# Side-chain swaps in a nanobody directed at PprB

A single lysine, presented on a helix, marked one edge of the site addressed on PprB, a two-component response regulator from Gammaproteobacteria. The rest of the site combined polar, charged and nonpolar helical residues with a loop bearing an aspartate and a methionine. The binder was a 112-residue nanobody (VHH). All structures and binding effects described here were inferred by computation, and none was measured.

Target sequence, possibly a single domain of the protein: MNKLTSAVKVLVVDDQPLIVEELCEFLESSGYRCVPCGSSQQAVQRFSEDPQIGLVLCDLHMPDMDGIELVQALQKIAGKQRAFEAIMLTGRADKQDVIKALRVGISGGCRS

Starting binder sequence: EVQLVESGGGLVQAGGSLRLSCVASGIQDLTIMMAWYRQPPGNERDWVATINENFKVVADSVKGRFTVSRDNAKNTLYLQMNSLEPEDTATYYCWDYEWIIWGQGTLVTVSS

Co-folded model of the target and the binder:
């Protein structure tokens, strides 16, 4: 009965503000804790400040630093001591696919 | 062998300024991504700032007061600290994400 989906925070990164707002609103109404970011720079800042972020949803195509480059930077920040999962959004996000992926990842990894 | 040596710490009155330096030796160029961390007395190390060739970001607690920069010709990373507060009292450490090394730290004490 308990939605274990709120065990970690979800970083949502997209340079389109309305998409970030819509995704975070949907995720939070579904029991997830969302950290919205409008840029890769903001994502690096939030990830560095908040060790509870354990899942990153980022758009592949962003100006300045694309989603692959962002994930690589976050991997360096996390190092060997901090685990996180990243899901690359390859265009317009499919809310069903995002929720499905979050449920699989959270059920499989976030118990302790 | 790569070494990081921090300097520039000291005692300063609240509202004052300091500039910290971190000199990297044993490499020809500074690595792409480096950071400043600080450890307040009796506490864990906290992230302060990160710089790479494409961006500079600082923690919210120091935004507008601290600036990170570097001089590649001198292999030196800087942290300019303005409007210092007693809460900024800490040992400040330089971190290199590529070589996975810390410096020895430089103590900053901010008196009220």
């Amino acid at each position: 009965m308990n939605k274990l989906t709120s065990a970690v925070k979800v970083l949502v990164v997209d340079d389109q503000p309305l998409i970030v707002e819509e995704l975070c609103e949907f995720l939070e109404s579904s029991g997830y804790r969302c950290v919205p970011c409008g840029s890769s720079q903001q994502a690096v800042q939030r990830f560095s400040e908040d060790p509870q972020i354990g899942l990153v949803l980022c758009d592949l195509h962003m100006p300045d630093m694309d989603g692959i480059e962002l994930v690589q930077a976050l991997q360096k920040i996390a190092g060997k001591q901090r685990a996180f999962e990243a899901i690359m959004l390859t265009g317009r996000a499919d809310k069903q696919d995002v929720i499905k992926a979050l449920r699989v990842g959270i059920s499989g990894g976030c118990r302790s | 062998e790569v070494q990081l040596v921090e300097s520039g710490g000291g005692l300063v009155q609240a509202g004052g300024s300091l500039r910290l330096s971190c000199v990297a030796s044993g490499i020809q160029d500074l690595t792409i991504m480096m950071a400043w961390y600080r450890q307040p007395p009796g506490n864990e190390r906290d992230w302060v700032a990160t710089i790479n060739e494409n961006f500079k970001v600082v923690a919210d607690s120091v935004k507008g007061r601290f600036t990170v920069s570097r001089d590649n010709a001198k292999n030196t990373l800087y942290l300019q600290m303005n409007s210092l507060e007693p809460e900024d009292t800490a040992t400040y450490y330089c971190w290199d994400y590529e070589w996975i090394i810390w410096g020895q730290g430089t103590l900053v004490t901010v008196s009220s």

Residues were numbered sequentially along each chain, without an antibody numbering scheme. In the starting model, binder framework residues W47, D60 and K63 gathered around target Q45, CDR2 lay over target Q41, V44 and M65, and CDR3 reached the lysine, target K76. Each mutant was made from, and compared with, the best design up to that point, called the baseline. All swaps were in the binder.

## 1. E53->R

When E53->R was introduced into the baseline, predicted binding declined. The CDR2 glutamate had made no lasting contact with the target, and the mutant could not be placed reliably, so the contacts did not explain the cost of this charge reversal.

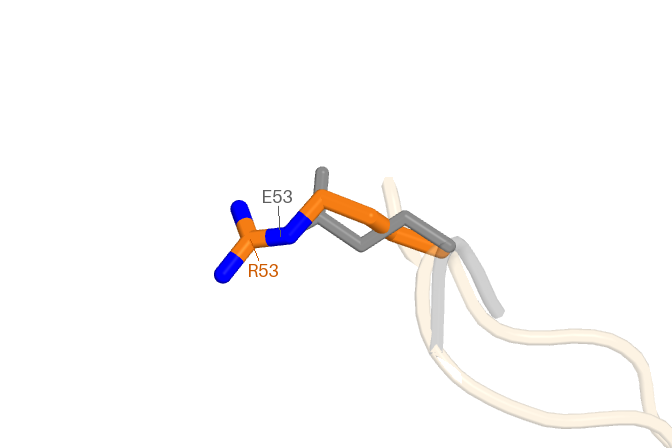
E53->R overlaid on the baseline pose, with the old side chain gray, the new one orange, and no target residue (blue in the close-ups) near enough to draw. Only one of the repeated predictions is pictured each time, with dashes for its possible hydrogen bonds; only those that persist from model to model count as bonds in the text.

## 2. E98->Y

E98->Y was examined next, and the prediction was reduced binding. In CDR3, E98 had formed a salt bridge with target K76. The mutant had no dependable pose, but a neutral tyrosine could not supply that charge pairing, which probably contributed to the loss.

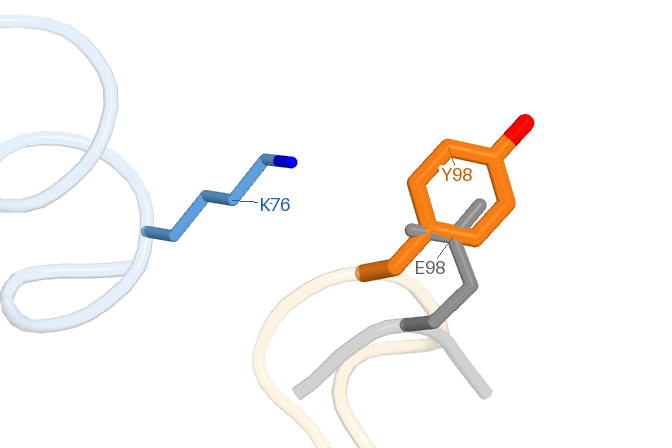
E98->Y with target K76.

## 3. Y97->H

The Y97->H mutant showed weaker predicted binding. The CDR3 tyrosine had rested against target K76 and I77. The smaller, more polar histidine may have suited those nonpolar surfaces poorly in this baseline, although the mutant's placement was too uncertain to tell.

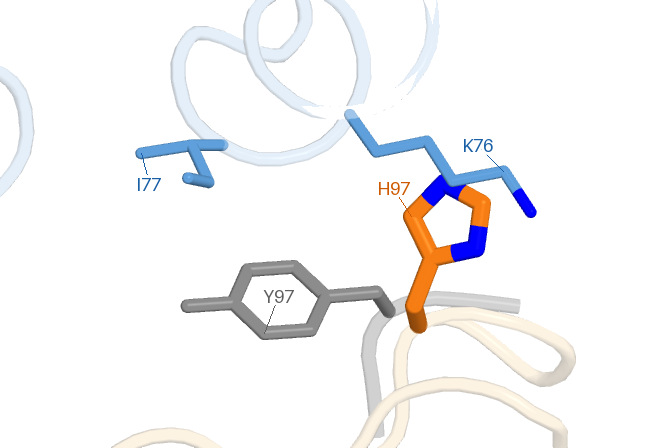
Y97->H overlaid on the baseline pose, with target K76 and I77.

## 4. F55->V

When F55->V was modeled, the complex was destabilized. The CDR2 phenylalanine had covered target Q41, V44 and M65. No convincing arrangement emerged for the mutant, and valine was plausibly too short to span that patch.

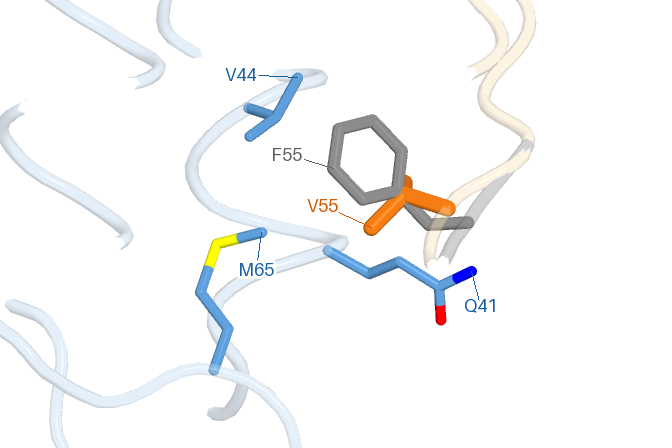
F55->V overlaid on the baseline pose, with target Q41, V44 and M65.

## 5. E98->T

In the model, E98->T appeared to leave the binder worse at binding the target, and its position was unresolved. Threonine, though small and polar, lacked the charge needed for the salt bridge to target K76. With two very different neutral residues faring poorly, charge seemed the likely requirement.

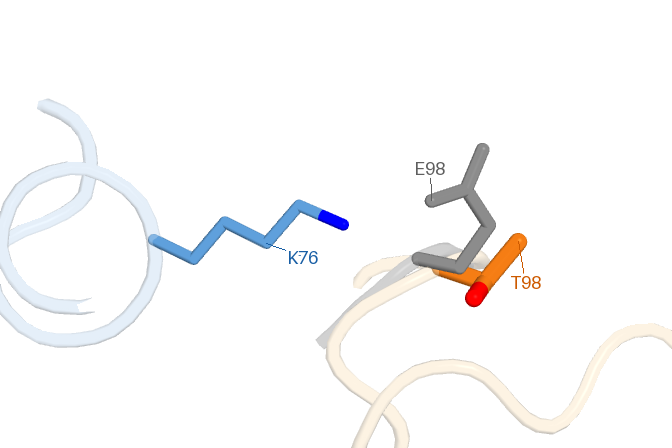
E98->T overlaid on the baseline pose, with target K76.

## 6. M33->N, F55->L, K56->D and Y97->R

With M33->N, F55->L, K56->D and Y97->R introduced together, predicted binding fell. M33 in CDR1 had touched target I77, F55 had covered the patch around target M65, and Y97 had lain against target K76 and I77, while K56 had no stable partner. The mutant thus altered several nonpolar contacts at once. It gave no trustworthy pose, and no single swap could be blamed.

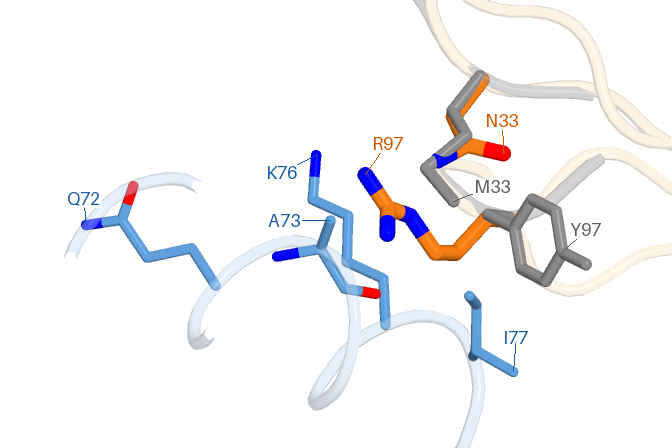
Y97->R and M33->N overlaid on the baseline pose, with target Q72, A73, K76 and I77.

## 7. M33->L

For M33->L, the prediction was reduced binding. Leucine preserved hydrophobicity, but its branched side chain may have fitted target I77 less readily than the flexible methionine had. The mutant's pose was too doubtful to confirm this.

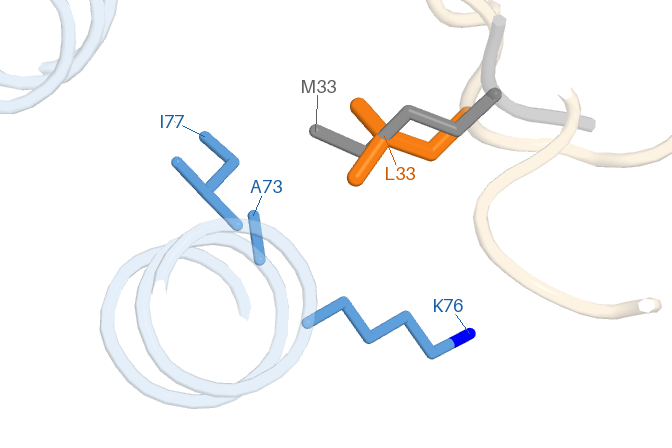
M33->L with target A73, K76 and I77.

## 8. F55->I

The F55->I mutant showed poorer predicted binding and could not be positioned with confidence. Like valine, isoleucine was nonpolar but lacked a broad, flat face. Hydrophobicity alone therefore seemed insufficient over target Q41, V44 and M65.

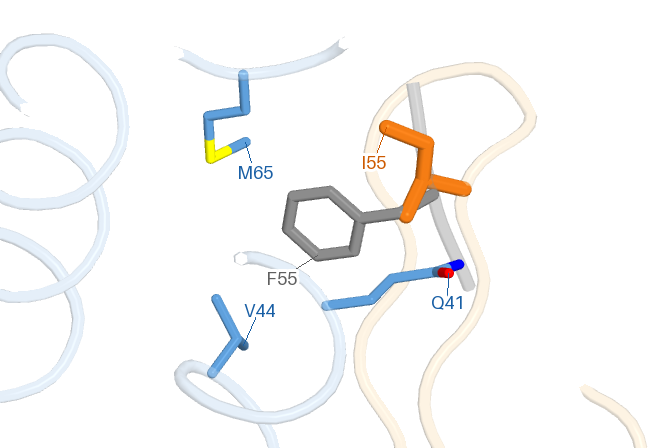
F55->I overlaid on the baseline pose, with target Q41, V44 and M65.

## 9. V57->L

Modeling V57->L gave a less stable complex with no well-defined pose. V57 in CDR2 had sat against target Q41 and Q45. Leucine branches one carbon farther from the backbone than valine, a shape that may have fitted this helix face less well. The starting design remained the baseline.

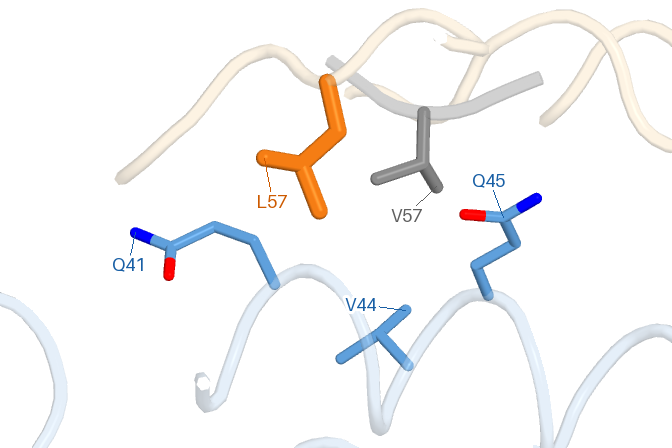
V57->L with target Q41, V44 and Q45.

## 10. E98->D

In the model, E98->D appeared to make the binder better at binding the target. Aspartate kept the salt bridge with target K76, and binder M33 gained a contact with target A73. Holding the same charge on a shorter side chain may have let the surfaces settle closer together. This mutant became the baseline.

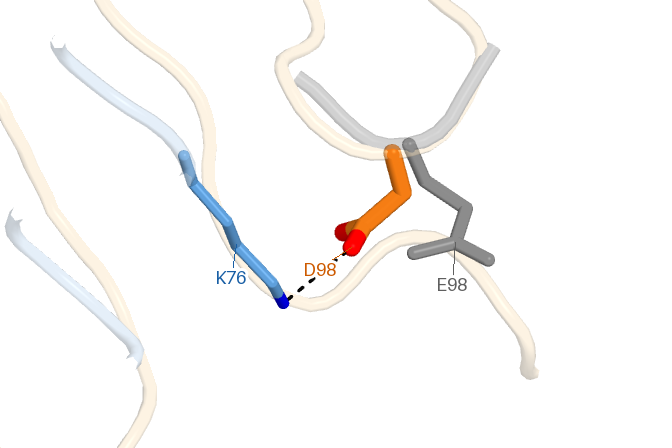
E98->D with target K76.

## 11. N52->L

When N52->L was introduced, predicted binding improved. The CDR2 asparagine had no persistent contact, whereas leucine grazed target M65 and A73, both nonpolar and plausibly suited to it. The backbone of binder K56 also gained a hydrogen bond to target Q41, so part of the benefit may have been indirect. The swap was carried forward.

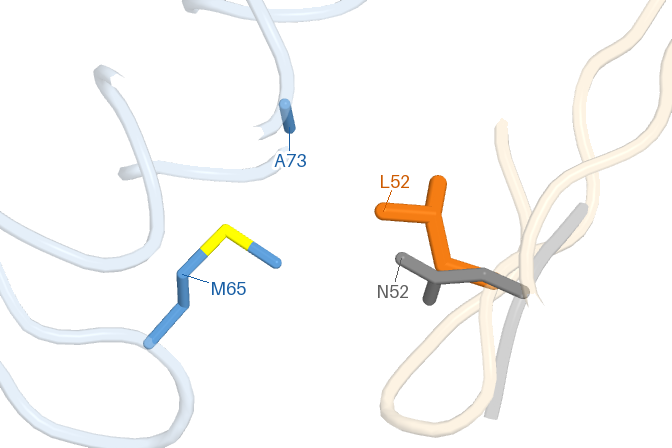
N52->L with target M65 and A73.

## 12. N54->S, K56->R, V57->K and Y97->K

N54->S, K56->R, V57->K and Y97->K were examined together, and the prediction was greatly reduced binding. In the baseline, N54 had skimmed target D64, M65 and E69, and K56 had made its backbone hydrogen bond to target Q41. V57 had lain against target Q41, V44 and Q45, and Y97 against target K76 and I77. Placing lysines on these partly nonpolar surfaces, one beside a like charge, may have been costly. Without a reliable pose or separate mutants, the cause stayed open.

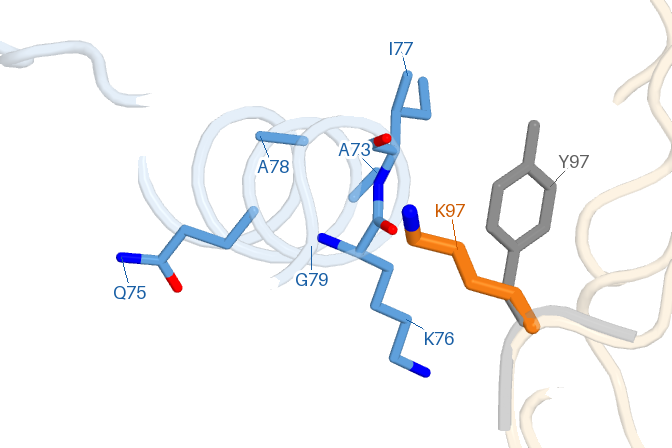
Y97->K overlaid on the baseline pose, with target residues including A73, K76 and I77.

## 13. M33->F, L52->Y, N54->Q and F55->Y

The mutant combining M33->F, L52->Y, N54->Q and F55->Y showed much weaker predicted binding. F33 retained the contacts of methionine with target A73, K76 and I77, Y52 pressed more fully against target M65 and A73, and Q54 lost the light contacts of asparagine. Y55 hydrogen-bonded to the backbone of target D64 and stayed on M65, but left Q41 and V44. The added bulk may have shifted CDR2 unfavorably, although the swaps could not be judged individually.

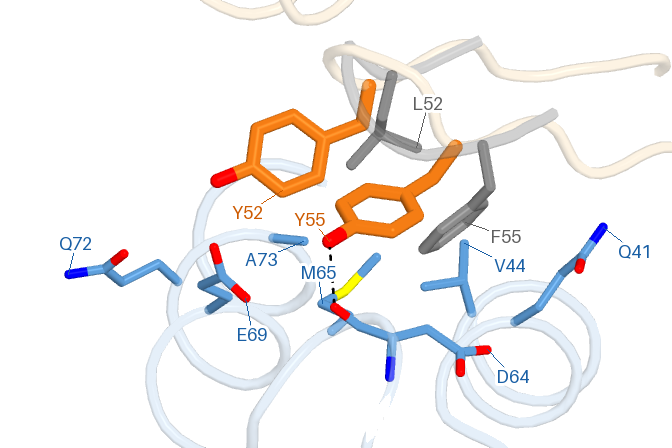
F55->Y and L52->Y with target residues including Q41, V44, D64, M65 and A73.

## 14. V58->Y

When V58->Y was modeled, the stability of the complex was essentially unaffected. V58 in CDR2 had only brushed target Q45, and Y58 hydrogen-bonded to it through the backbone, an interaction requiring no particular side chain. Binder F55 traded target V44 for D64, and binder K56 lost its bond to target Q41. Gains and losses apparently balanced, and the baseline was kept.

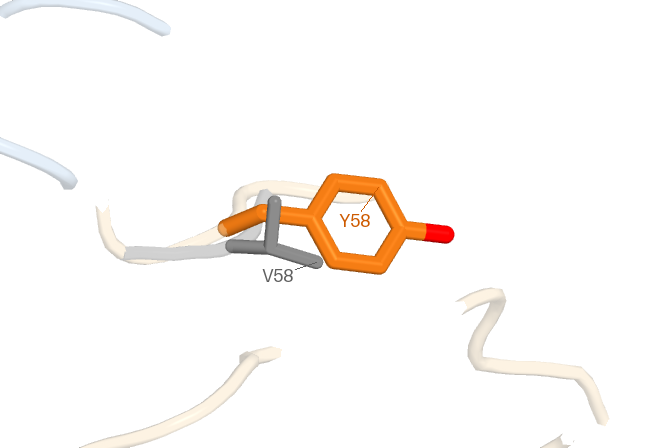
V58->Y, with no target residue near enough to draw.

## 15. E53->R, N54->K, V57->I and Y97->G

In the model, E53->R, N54->K, V57->I and Y97->G together appeared to strengthen binding. R53, where glutamate had no partner, formed a salt bridge with target E69 and a hydrogen bond to the backbone of target D64. K54 gave up the faint contacts of asparagine, and I57 kept those of valine with target Q41, V44 and Q45. G97 retained only a slight touch on target K76, which binder W95 now contacted. Binder L52 settled onto target M65, F55 moved from target V44 to D64, and K56 lost its bond to target Q41.

Arginine suited the acidic surroundings, yet the same swap alone had lowered predicted binding in the starting design. Its value therefore seemed to depend on context, and no swap could take sole credit. All four entered the baseline.

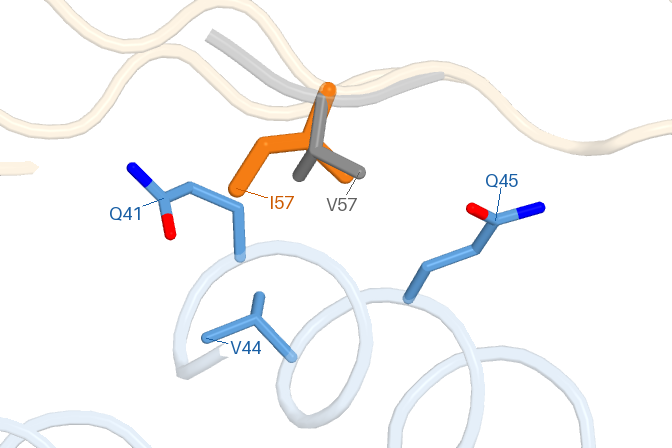
V57->I with target Q41, V44 and Q45.

## 16. T31->S

Predicted binding held steady when T31->S was introduced. Neither residue at this CDR1 position engaged the target consistently, so losing a methyl group presumably mattered little. The swap was not retained.

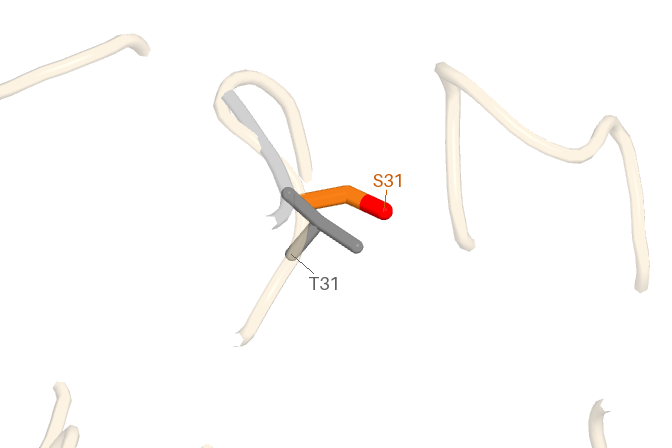
T31->S, with no target residue near enough to draw.

## 17. F55->W

For F55->W, the prediction was little change in binding. Tryptophan kept the contacts with target Q41 and M65 and exchanged target D64 for S40, while binder R53 gained contact with target M65. The larger ring evidently served about as well, and phenylalanine stayed in the baseline.

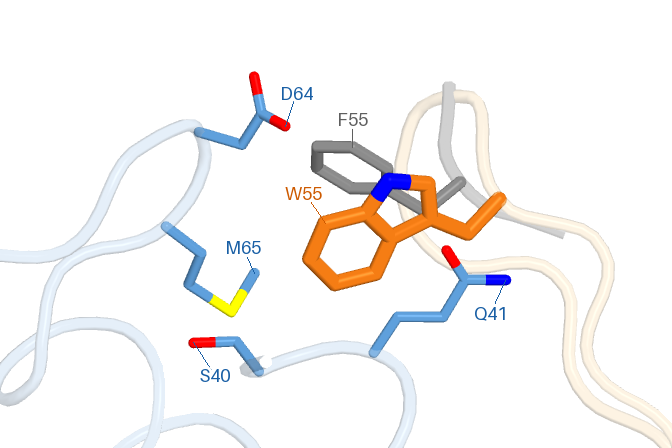
F55->W with target S40, Q41, D64 and M65.

## 18. F55->S

The F55->S mutant showed sharply reduced predicted binding. Serine hydrogen-bonded to target Q41 but lost the ring's packing against target Q41, D64 and M65. That polar interaction apparently could not compensate for the uncovered surface, and the swap was discarded.

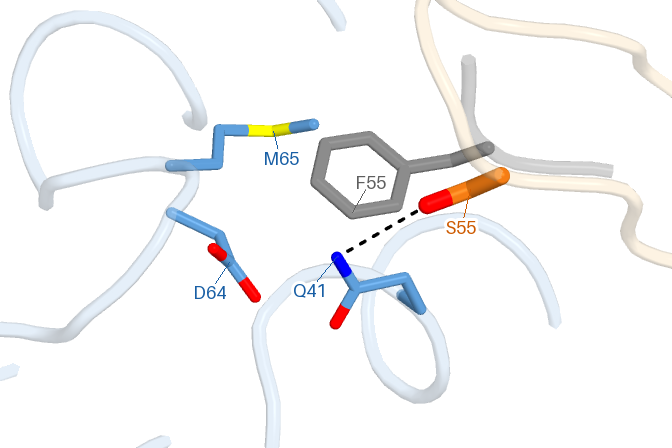
F55->S with target Q41, D64 and M65.

## The best design and what the target favored

The best design was mutant 15, which carried N52->L, E53->R, N54->K, V57->I, Y97->G and E98->D. Its predicted binding was far better than that of the starting design, and its interface was modeled with confidence.

Final binder sequence: EVQLVESGGGLVQAGGSLRLSCVASGIQDLTIMMAWYRQPPGNERDWVATILRKFKIVADSVKGRFTVSRDNAKNTLYLQMNSLEPEDTATYYCWDGDWIIWGQGTLVTVSS

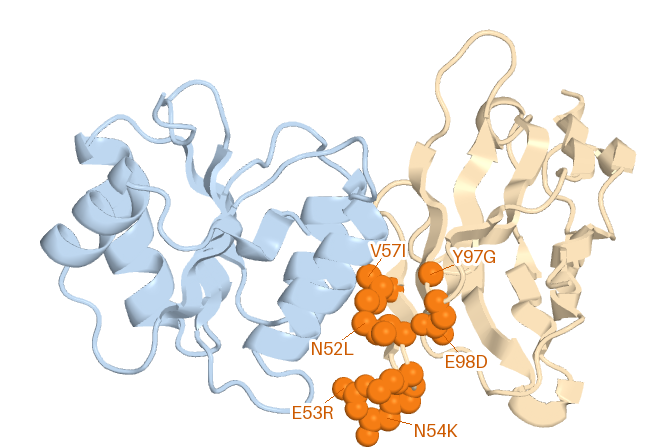
The final complex, with the target pale blue, the binder pale orange, and side chains differing from the start shown as orange spheres.

The predictions favored an acidic residue at binder position 98, preferably aspartate, opposite target K76, with binder M33, W95 and I100 packed around the same lysine. In CDR2 they favored phenylalanine or tryptophan at 55 over target Q41 and M65, leucine at 52 beside M65, and a β-branched valine or isoleucine at 57 against target Q41, V44 and Q45. Arginine at 53, paired with target E69, and glycine at 97 were favored only as part of a combination. Binder W47 and D60, never swapped, held the region around target Q45, with D60 salt-bridged to target R46 despite lying near the like-charged E49.

The predictions argued against neutral residues at 98, small or aliphatic residues at 55, leucine at 33 or 57, and histidine at 97. They also disfavored the combinations that put positive charge at 97 or added several bulkier aromatics at once.